# Side-chain replacements in a nanobody against a DUF1307 protein

The target is a DUF1307 domain-containing protein from Bacillaceae.

Target sequence: MRKILMMFCCTLLLFGCSMNSKTESKASQTVAIVAVTSVNTIVYTSKENSDQLKEIEKGFDAKKVQSGQNETPTTDLTLSFINDSGKKVEYNVNYKQNLVTALGGKVYKLDSKTIQSLQEQFMN

Starting nanobody, numbered sequentially along the chain: EVQLVESGGGLVQPGRSLTLSCAASGFTFSSYNMGWYRQAPGKQRELVAAIHSDFTYYADSVKGRFTISRDNAKNSIYLQMNSLRPEDTALYYCAARDYSGPRNYWGQGTQVTVSS

A model of the two together, with the target as the first chain:
């Protein structure tokens, strides 16, 4: 019993620290981004398009709340972030104003570099 | 040359089911992002469902009622439409997108009409 416990403890130390942290982080991972315009749809998956997906996520993680918005911005692009449980977070993107509108109407500002990247990838 | 041919549209009563088919040719079927779109009179064309590899996506308006599927052996995608409503009335298009370029390919569409 004591020898089994010590071997199990050593194994747990190697996996426990990494597995506990990584398991909780991965429970909400984005597995796909669906980009919809009036003329096309592009699906990026974490499996086949990980660089493009990560770039877009980084830009959206840096969004800042935009207060004082009187009118709903027009929509040039709709982006949906799909996690590993199938939940969707959706944004409507306005290129000219550098704005994104979440479901429920909350508006955020994106860096102009992020907006330019979205236009280059999804404009047509 | 890429070709997409839709079939299976028609007139059905509300609450009934219909299956659309899209036969594809002229490309390596498994490498394309494929989907169904629809356009009702006076409205913009909208995405209904998309399939890429083993990932599927649905518009909120059809989620739980419609199912997209793919048969690589027949180079075809399908749209199973259950619990049809009058607002599902539209011209339905099959589409394919090559990831290596911006080009979309469209079929000519198949009409679905949901009416008493």
């Amino acid at each position: 019993m004591r020898k089994i416990l010590m071997m199990f403890c050593c194994t747990l130390l190697l996996f426990g620290c990494s597995m506990n942290s990584k398991t909780e982080s991965k429970a909400s991972q984005t597995v796909a981004i669906v980009a919809v315009t009036s003329v096309n749809t592009i699906v990026y998956t974490s499996k086949e398009n990980s660089d493009q997906l990560k770039e877009i996520e980084k830009g959206f993680d840096a969004k800042k709340v935009q207060s004082g918005q009187n009118e709903t911005p027009t929509t040039d692009l709709t982006l949906s972030f799909i996690n590993d449980s199938g939940k969707k977070v959706e944004y409507n993107v306005n290129y000219k104003q550098n704005l994104v509108t979440a479901l429920g109407g909350k508006v955020y500002k994106l860096d102009s570099k992020t907006i330019q990247s979205l236009q280059e990838q999804f404009m047509n | 040359e890429v070709q997409l041919v839709e079939s299976g549209g028609g007139l059905v009563q509300p609450g009934r089911s219909l299956t659309l088919s899209c036969a594809a040719s002229g490309f390596t079927f498994s490498s394309y992002n494929m989907g169904w779109y629809r356009q009702a009179p006076g409205k913009q064309r909208e995405l209904v469902a998309a399939i890429h590899s083993d990932f599927t996506y649905y518009a909120d308006s059809v989620k739980g009622r419609f199912t997209i599927s793919r048969d690589n052996a027949k180079n075809s995608i399908y749209l199973q439409m259950n619990s049809l409503r009058p607002e599902d009335t539209a011209l339905y298009y099959c589409a394919a997108r090559d990831y290596s370029g911006p080009r979309n390919y469209w079929g000519q569409g198949t009409q679905v009409t949901v009416s008493s």

All structures and binding outcomes here are a computer model's predictions, not measurements.

(1) The nanobody's Phe55→Tyr replacement, in CDR2, is expected to hurt. Phe55 rests against target residues Ala32, Val43, Thr45 and Ile82, whereas the tyrosine variant cannot be placed reliably on the target. This patch is mostly nonpolar, so burying an added hydroxyl may be costly. The starting sequence remains the working design.

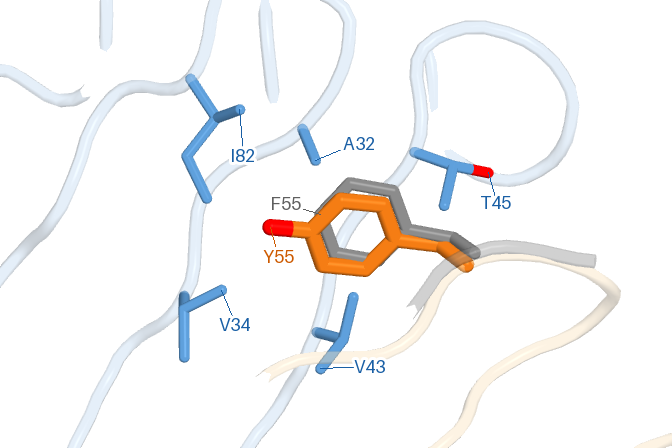
Phe55→Tyr beside target Ala32, Val43, Thr45 and Ile82, with the old side chain gray, the new one orange and target residues blue. Only one of the repeated predictions is pictured each time, with dashes for its possible hydrogen bonds; the text goes by what most predictions agree on, which may be fewer bonds.

(2) Tyr99→Arg, in CDR3, scores below the working design. The tyrosine only grazes target Asn49, yet exchanging its ring for a flexible, charged chain leaves the binding geometry uncertain. So faint a contact does not explain the decline.

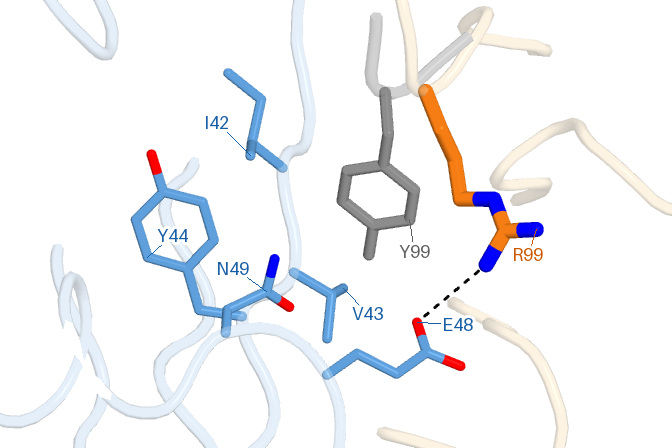
Tyr99→Arg near target Ile42, Tyr44 and Asn49.

(3) Phe55→Thr is predicted to be harmful. No dependable model of the complex emerges. Threonine is short and partly polar, and probably cannot cover the target's Ala32, Val43, Thr45 and Ile82 as the phenyl ring does.

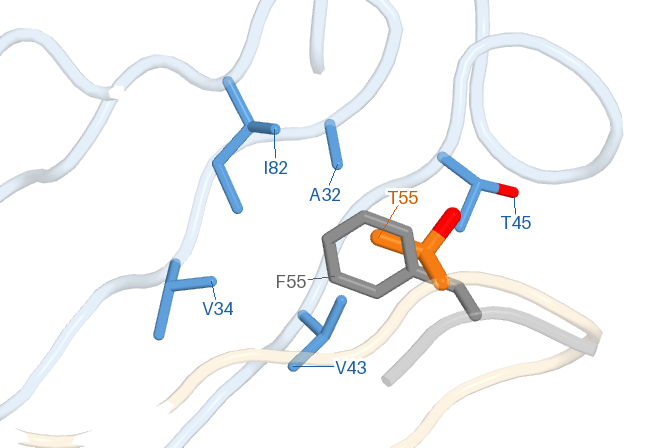
Phe55→Thr with target Ala32, Val43, Thr45 and Ile82.

(4) A variant combining Tyr57→Arg in CDR2 with Arg97→Leu in CDR3 is inferior by the score. Tyr57 lies against target Val34, Ser80, Ile82 and Lys88 and hydrogen-bonds to Ser80, while Arg97 leans on target Ile42. The variant's own contacts are uncertain. A positive charge near target Lys88 could be unfavorable, but the effects of the two replacements cannot be separated.

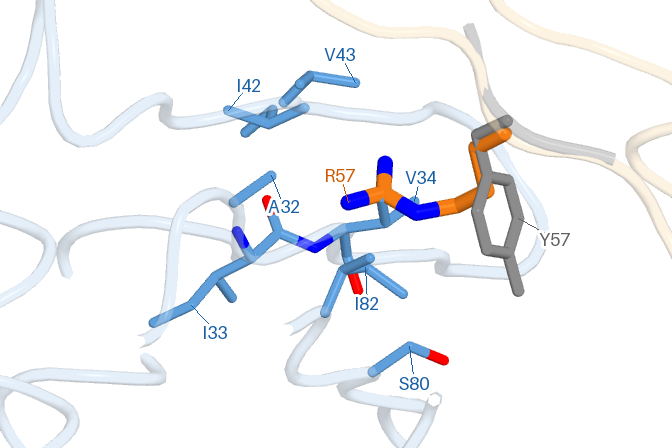
Tyr57→Arg, superimposed on the earlier design's pose, near target Val34, Ser80 and Ile82.

(5) Arg97→Tyr is expected to help. The tyrosine keeps the contact with target Ile42 and adds one with target Asn40, and the binder's Phe55 now reaches target Val34. A flat ring plausibly offers the isoleucine a broader, more rigid surface than arginine does. This variant becomes the working design.

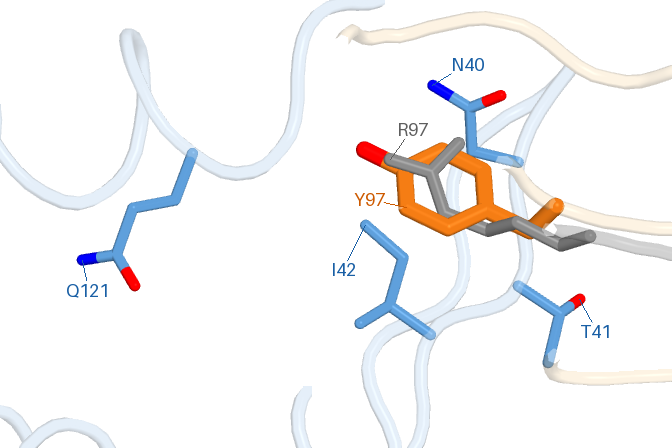
Arg97→Tyr beside target Asn40, Thr41 and Ile42.

(6) Together, His52→Phe in CDR2 and Tyr99→Gly score far below the working design. His52 touches target Val43 and hydrogen-bonds to Glu48 and Asn49. The binder's Tyr99 by now lies on target Ile42 and Tyr44 and bonds to the Val43 backbone. The variant has no trustworthy placement. Phenylalanine lacks histidine's polar nitrogens and glycine has no side chain, so either loss could be responsible.

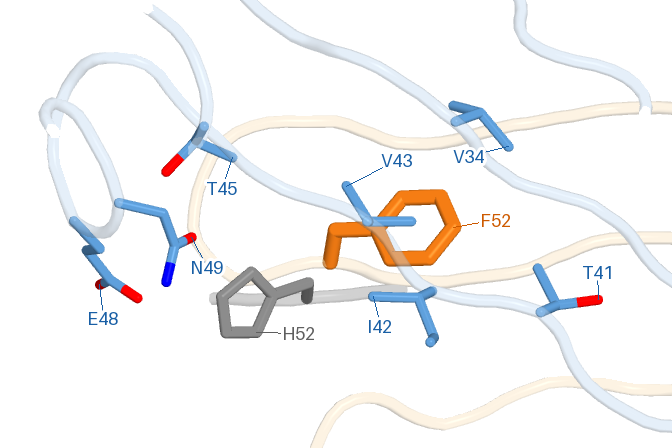
His52→Phe, overlaid on the earlier design's pose, with target Val43, Glu48 and Asn49.

(7) With Tyr97→Gln, the nanobody is expected to be a weaker binder. The ring that meets target Asn40 and Ile42 is gone, and the complex becomes poorly defined. A polar amide is probably an inadequate partner for the isoleucine's hydrocarbon surface.

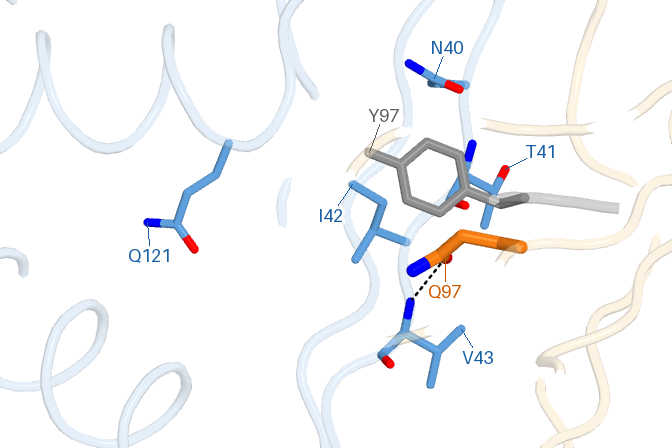
Tyr97→Gln next to target Asn40 and Ile42.

(8) Pairing Phe55→Val with Asn104→Phe in CDR3 is predicted to be very harmful. Phe55 spans target Ala32, Val34, Val43, Thr45 and Ile82, while Asn104 touches target Asn40 and hydrogen-bonds to the Val39 backbone. New contacts cannot be assigned with confidence. Valine offers less surface than the ring, and phenylalanine cannot reproduce the amide's bond, so both replacements may contribute.

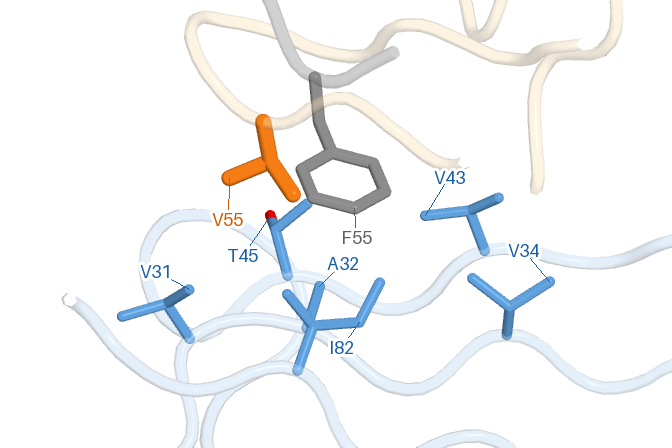
Phe55→Val among target Ala32, Val34, Val43, Thr45 and Ile82.

(9) Asn33→Gln, in CDR1, scores far above the working design. Asparagine touches target Ile42 and Val43 and hydrogen-bonds to the Val43 backbone. Glutamine gives up the Ile42 contact but bonds to the backbone of both Thr41 and Val43. Its extra methylene apparently lets the amide, both a donor and an acceptor, bridge these points on the target strand. Neighboring contacts adjust: the binder's Tyr37 and His52 lose hydrogen bonds to target Thr41 and Glu48, respectively, while its Tyr57 settles against that threonine. The replacement is carried forward.

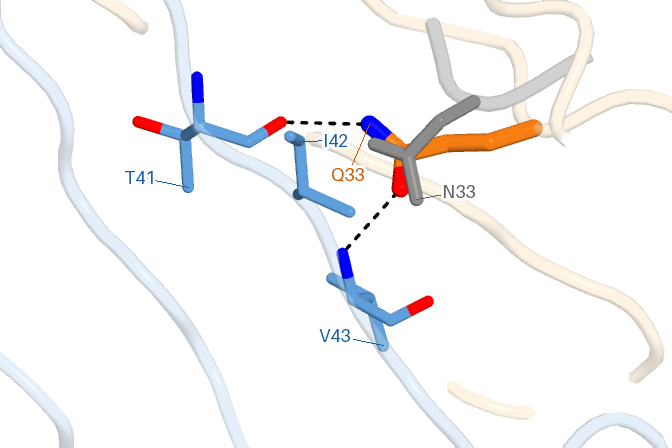
Asn33→Gln alongside target Thr41, Ile42 and Val43.

(10) Tyr99→Trp is expected to hurt considerably. Tyrosine contacts target Val43 and Tyr44 and bonds to the Val43 backbone; tryptophan keeps Tyr44 but leaves Val43 for Asn49. Other contacts come and go, and a salt bridge gained between binder Asp60 and target Lys88 does not rescue the variant. The indole may be too bulky to sit closely against the strand.

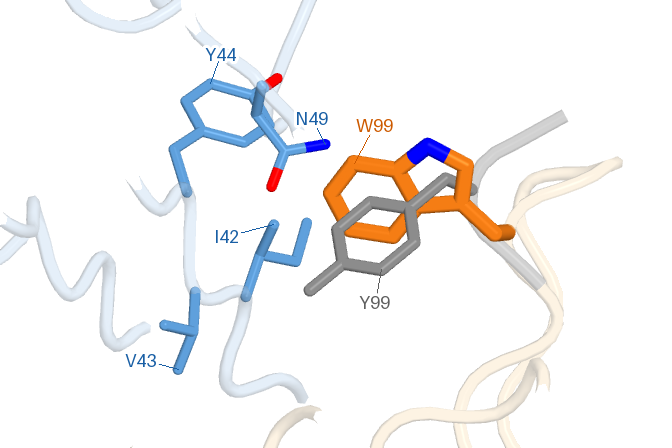
Tyr99→Trp with target Val43, Tyr44 and Asn49.

(11) The variant carrying Phe55→Asn and Asn104→Leu is markedly inferior by the score. It removes the ring from the target patch around Val43 and Ile82, along with the amide that now hydrogen-bonds to target Asn40, and no clear binding mode results. Each replacement seems to mismatch its surroundings in polarity, though neither is tested alone.

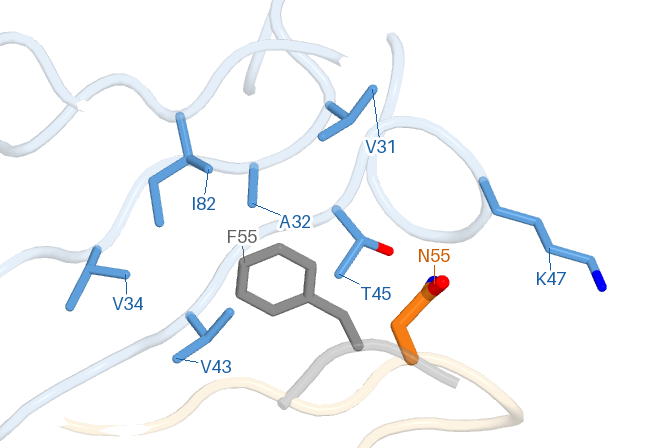
Phe55→Asn near target Ala32, Val43, Thr45 and Ile82.

(12) Tyr99→Phe with Pro102→Arg, both in CDR3, is predicted to be helpful. Lacking the hydroxyl, Phe99 loses the bond to the target's Val43 backbone and lies against Ile42 and Tyr44. The binder's Pro102 has no consistent partner, whereas Arg102 reaches a target helix, bonding to the backbone of Glu120 and touching Gln121. This new attachment may outweigh the lost bond and some packing lost elsewhere, but the credit belongs to the pair. Both replacements enter the working design.

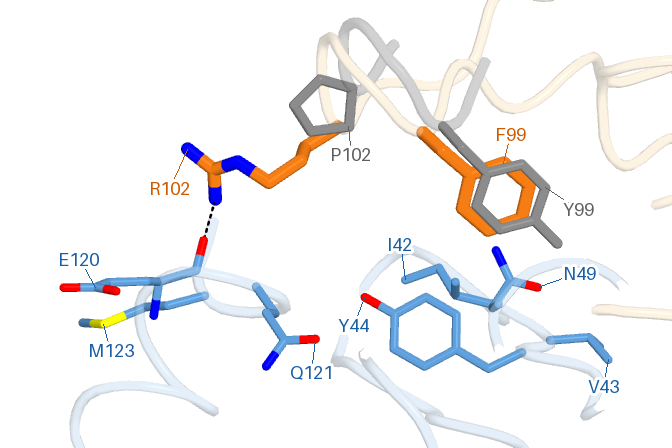
Tyr99→Phe and Pro102→Arg with target Ile42, Tyr44, Glu120 and Gln121.

(13) After His52→Gly, the nanobody is expected to be a much weaker binder. Histidine fits against target Val43, Thr45 and Glu48 and hydrogen-bonds to Asn49; without it, the model finds no convincing arrangement. Glycine removes both packing and polar bonding, and may also loosen CDR2.

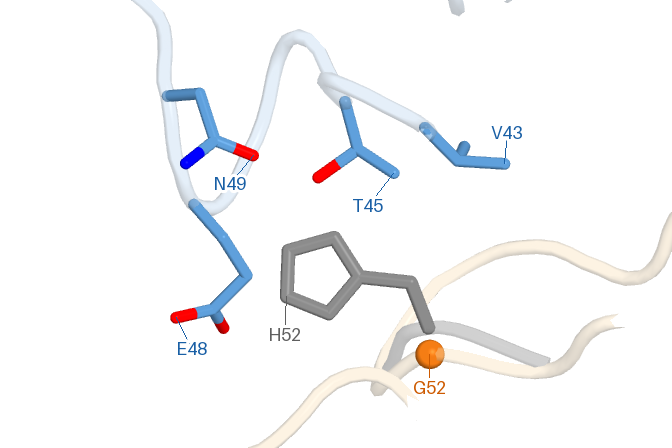
His52→Gly, mapped onto the earlier design's pose, with target Val43, Thr45, Glu48 and Asn49.

(14) Tyr97→Leu scores below the working design. Both side chains touch target Ile42, so that contact alone does not explain the difference. The binder's Arg102 gains hydrogen bonds, but its Asn104 loses the bond to target Asn40, and its His52 and Tyr57 lose some packing. The ring may be better at holding the surrounding interface in place.

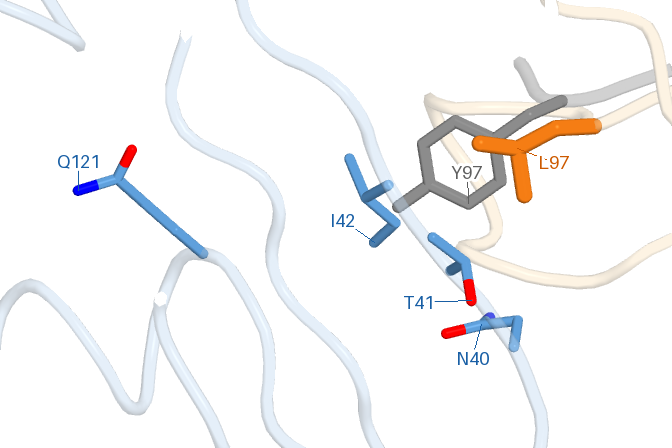
Tyr97→Leu beside target Asn40, Ile42 and Gln121.

(15) Gln33→Thr is predicted to be severely harmful. Where glutamine bonds to the backbone of target Thr41 and Val43, threonine merely brushes them. The nanobody shifts, and its His52 loses contact with target Thr45 and the bond to Asn49, although other bonds form. Threonine is presumably too short to bridge the strand.

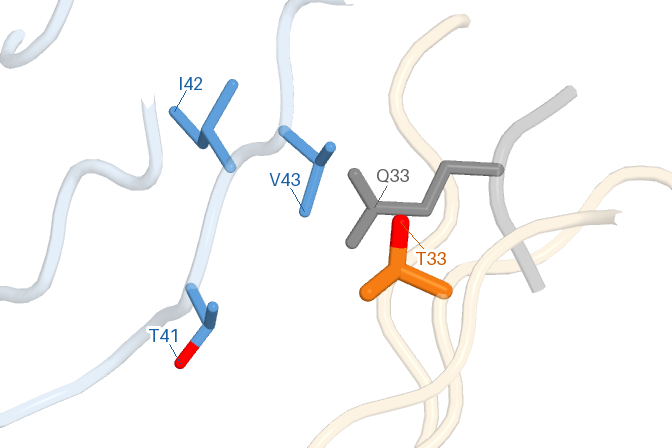
Gln33→Thr alongside target Thr41, Ile42 and Val43.

(16) Arg102→Trp is expected to hurt. Tryptophan lies against target Glu120 and Gln121 but lacks arginine's hydrogen bond to the Glu120 backbone. This suggests that a flexible donor able to reach a backbone carbonyl suits this helix better than a large ring.

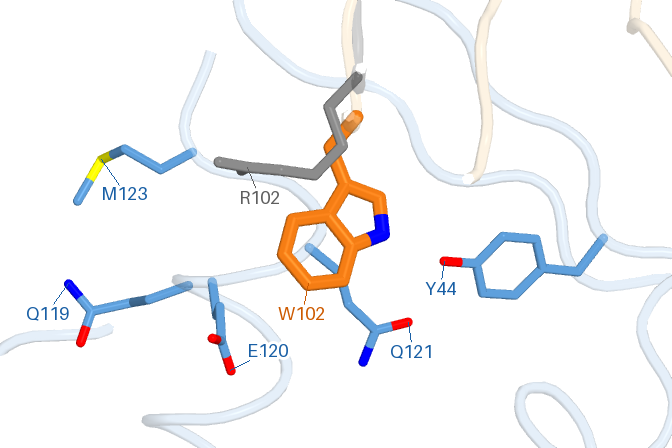
Arg102→Trp near target Glu120 and Gln121.

The best design is variant 12, which carries Asn33→Gln, Arg97→Tyr, Tyr99→Phe and Pro102→Arg. It scores far above the start, and its interface is modelled with confidence.

Final sequence: EVQLVESGGGLVQPGRSLTLSCAASGFTFSSYQMGWYRQAPGKQRELVAAIHSDFTYYADSVKGRFTISRDNAKNSIYLQMNSLRPEDTALYYCAAYDFSGRRNYWGQGTQVTVSS

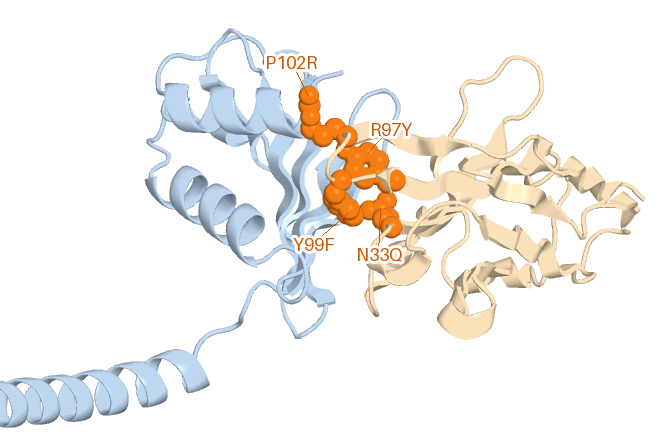
The final complex, with the target pale blue, the binder pale orange and side chains that differ from the start as orange spheres.

The predictions favor a binder built around the target strand from Thr41 to Thr45. At binder position 33 they prefer glutamine, long enough to bridge the strand's backbone. They favor aromatic rings around it: Phe55 on the nonpolar patch that includes target Ala32 and Ile82, Tyr97 on target Ile42, and a six-membered ring at 99 against target Tyr44. Toward the edges, the binder's His52 and Arg102 supply hydrogen bonds to target Asn49 and the Glu120 backbone. Its Tyr57 and Asn104 also make contacts, though their individual importance is untested. The predictions argue against short side chains at 33, glycine at 52, smaller or more polar residues at 55, nonaromatic residues at 97, arginine at 99, and tryptophan at either 99 or 102.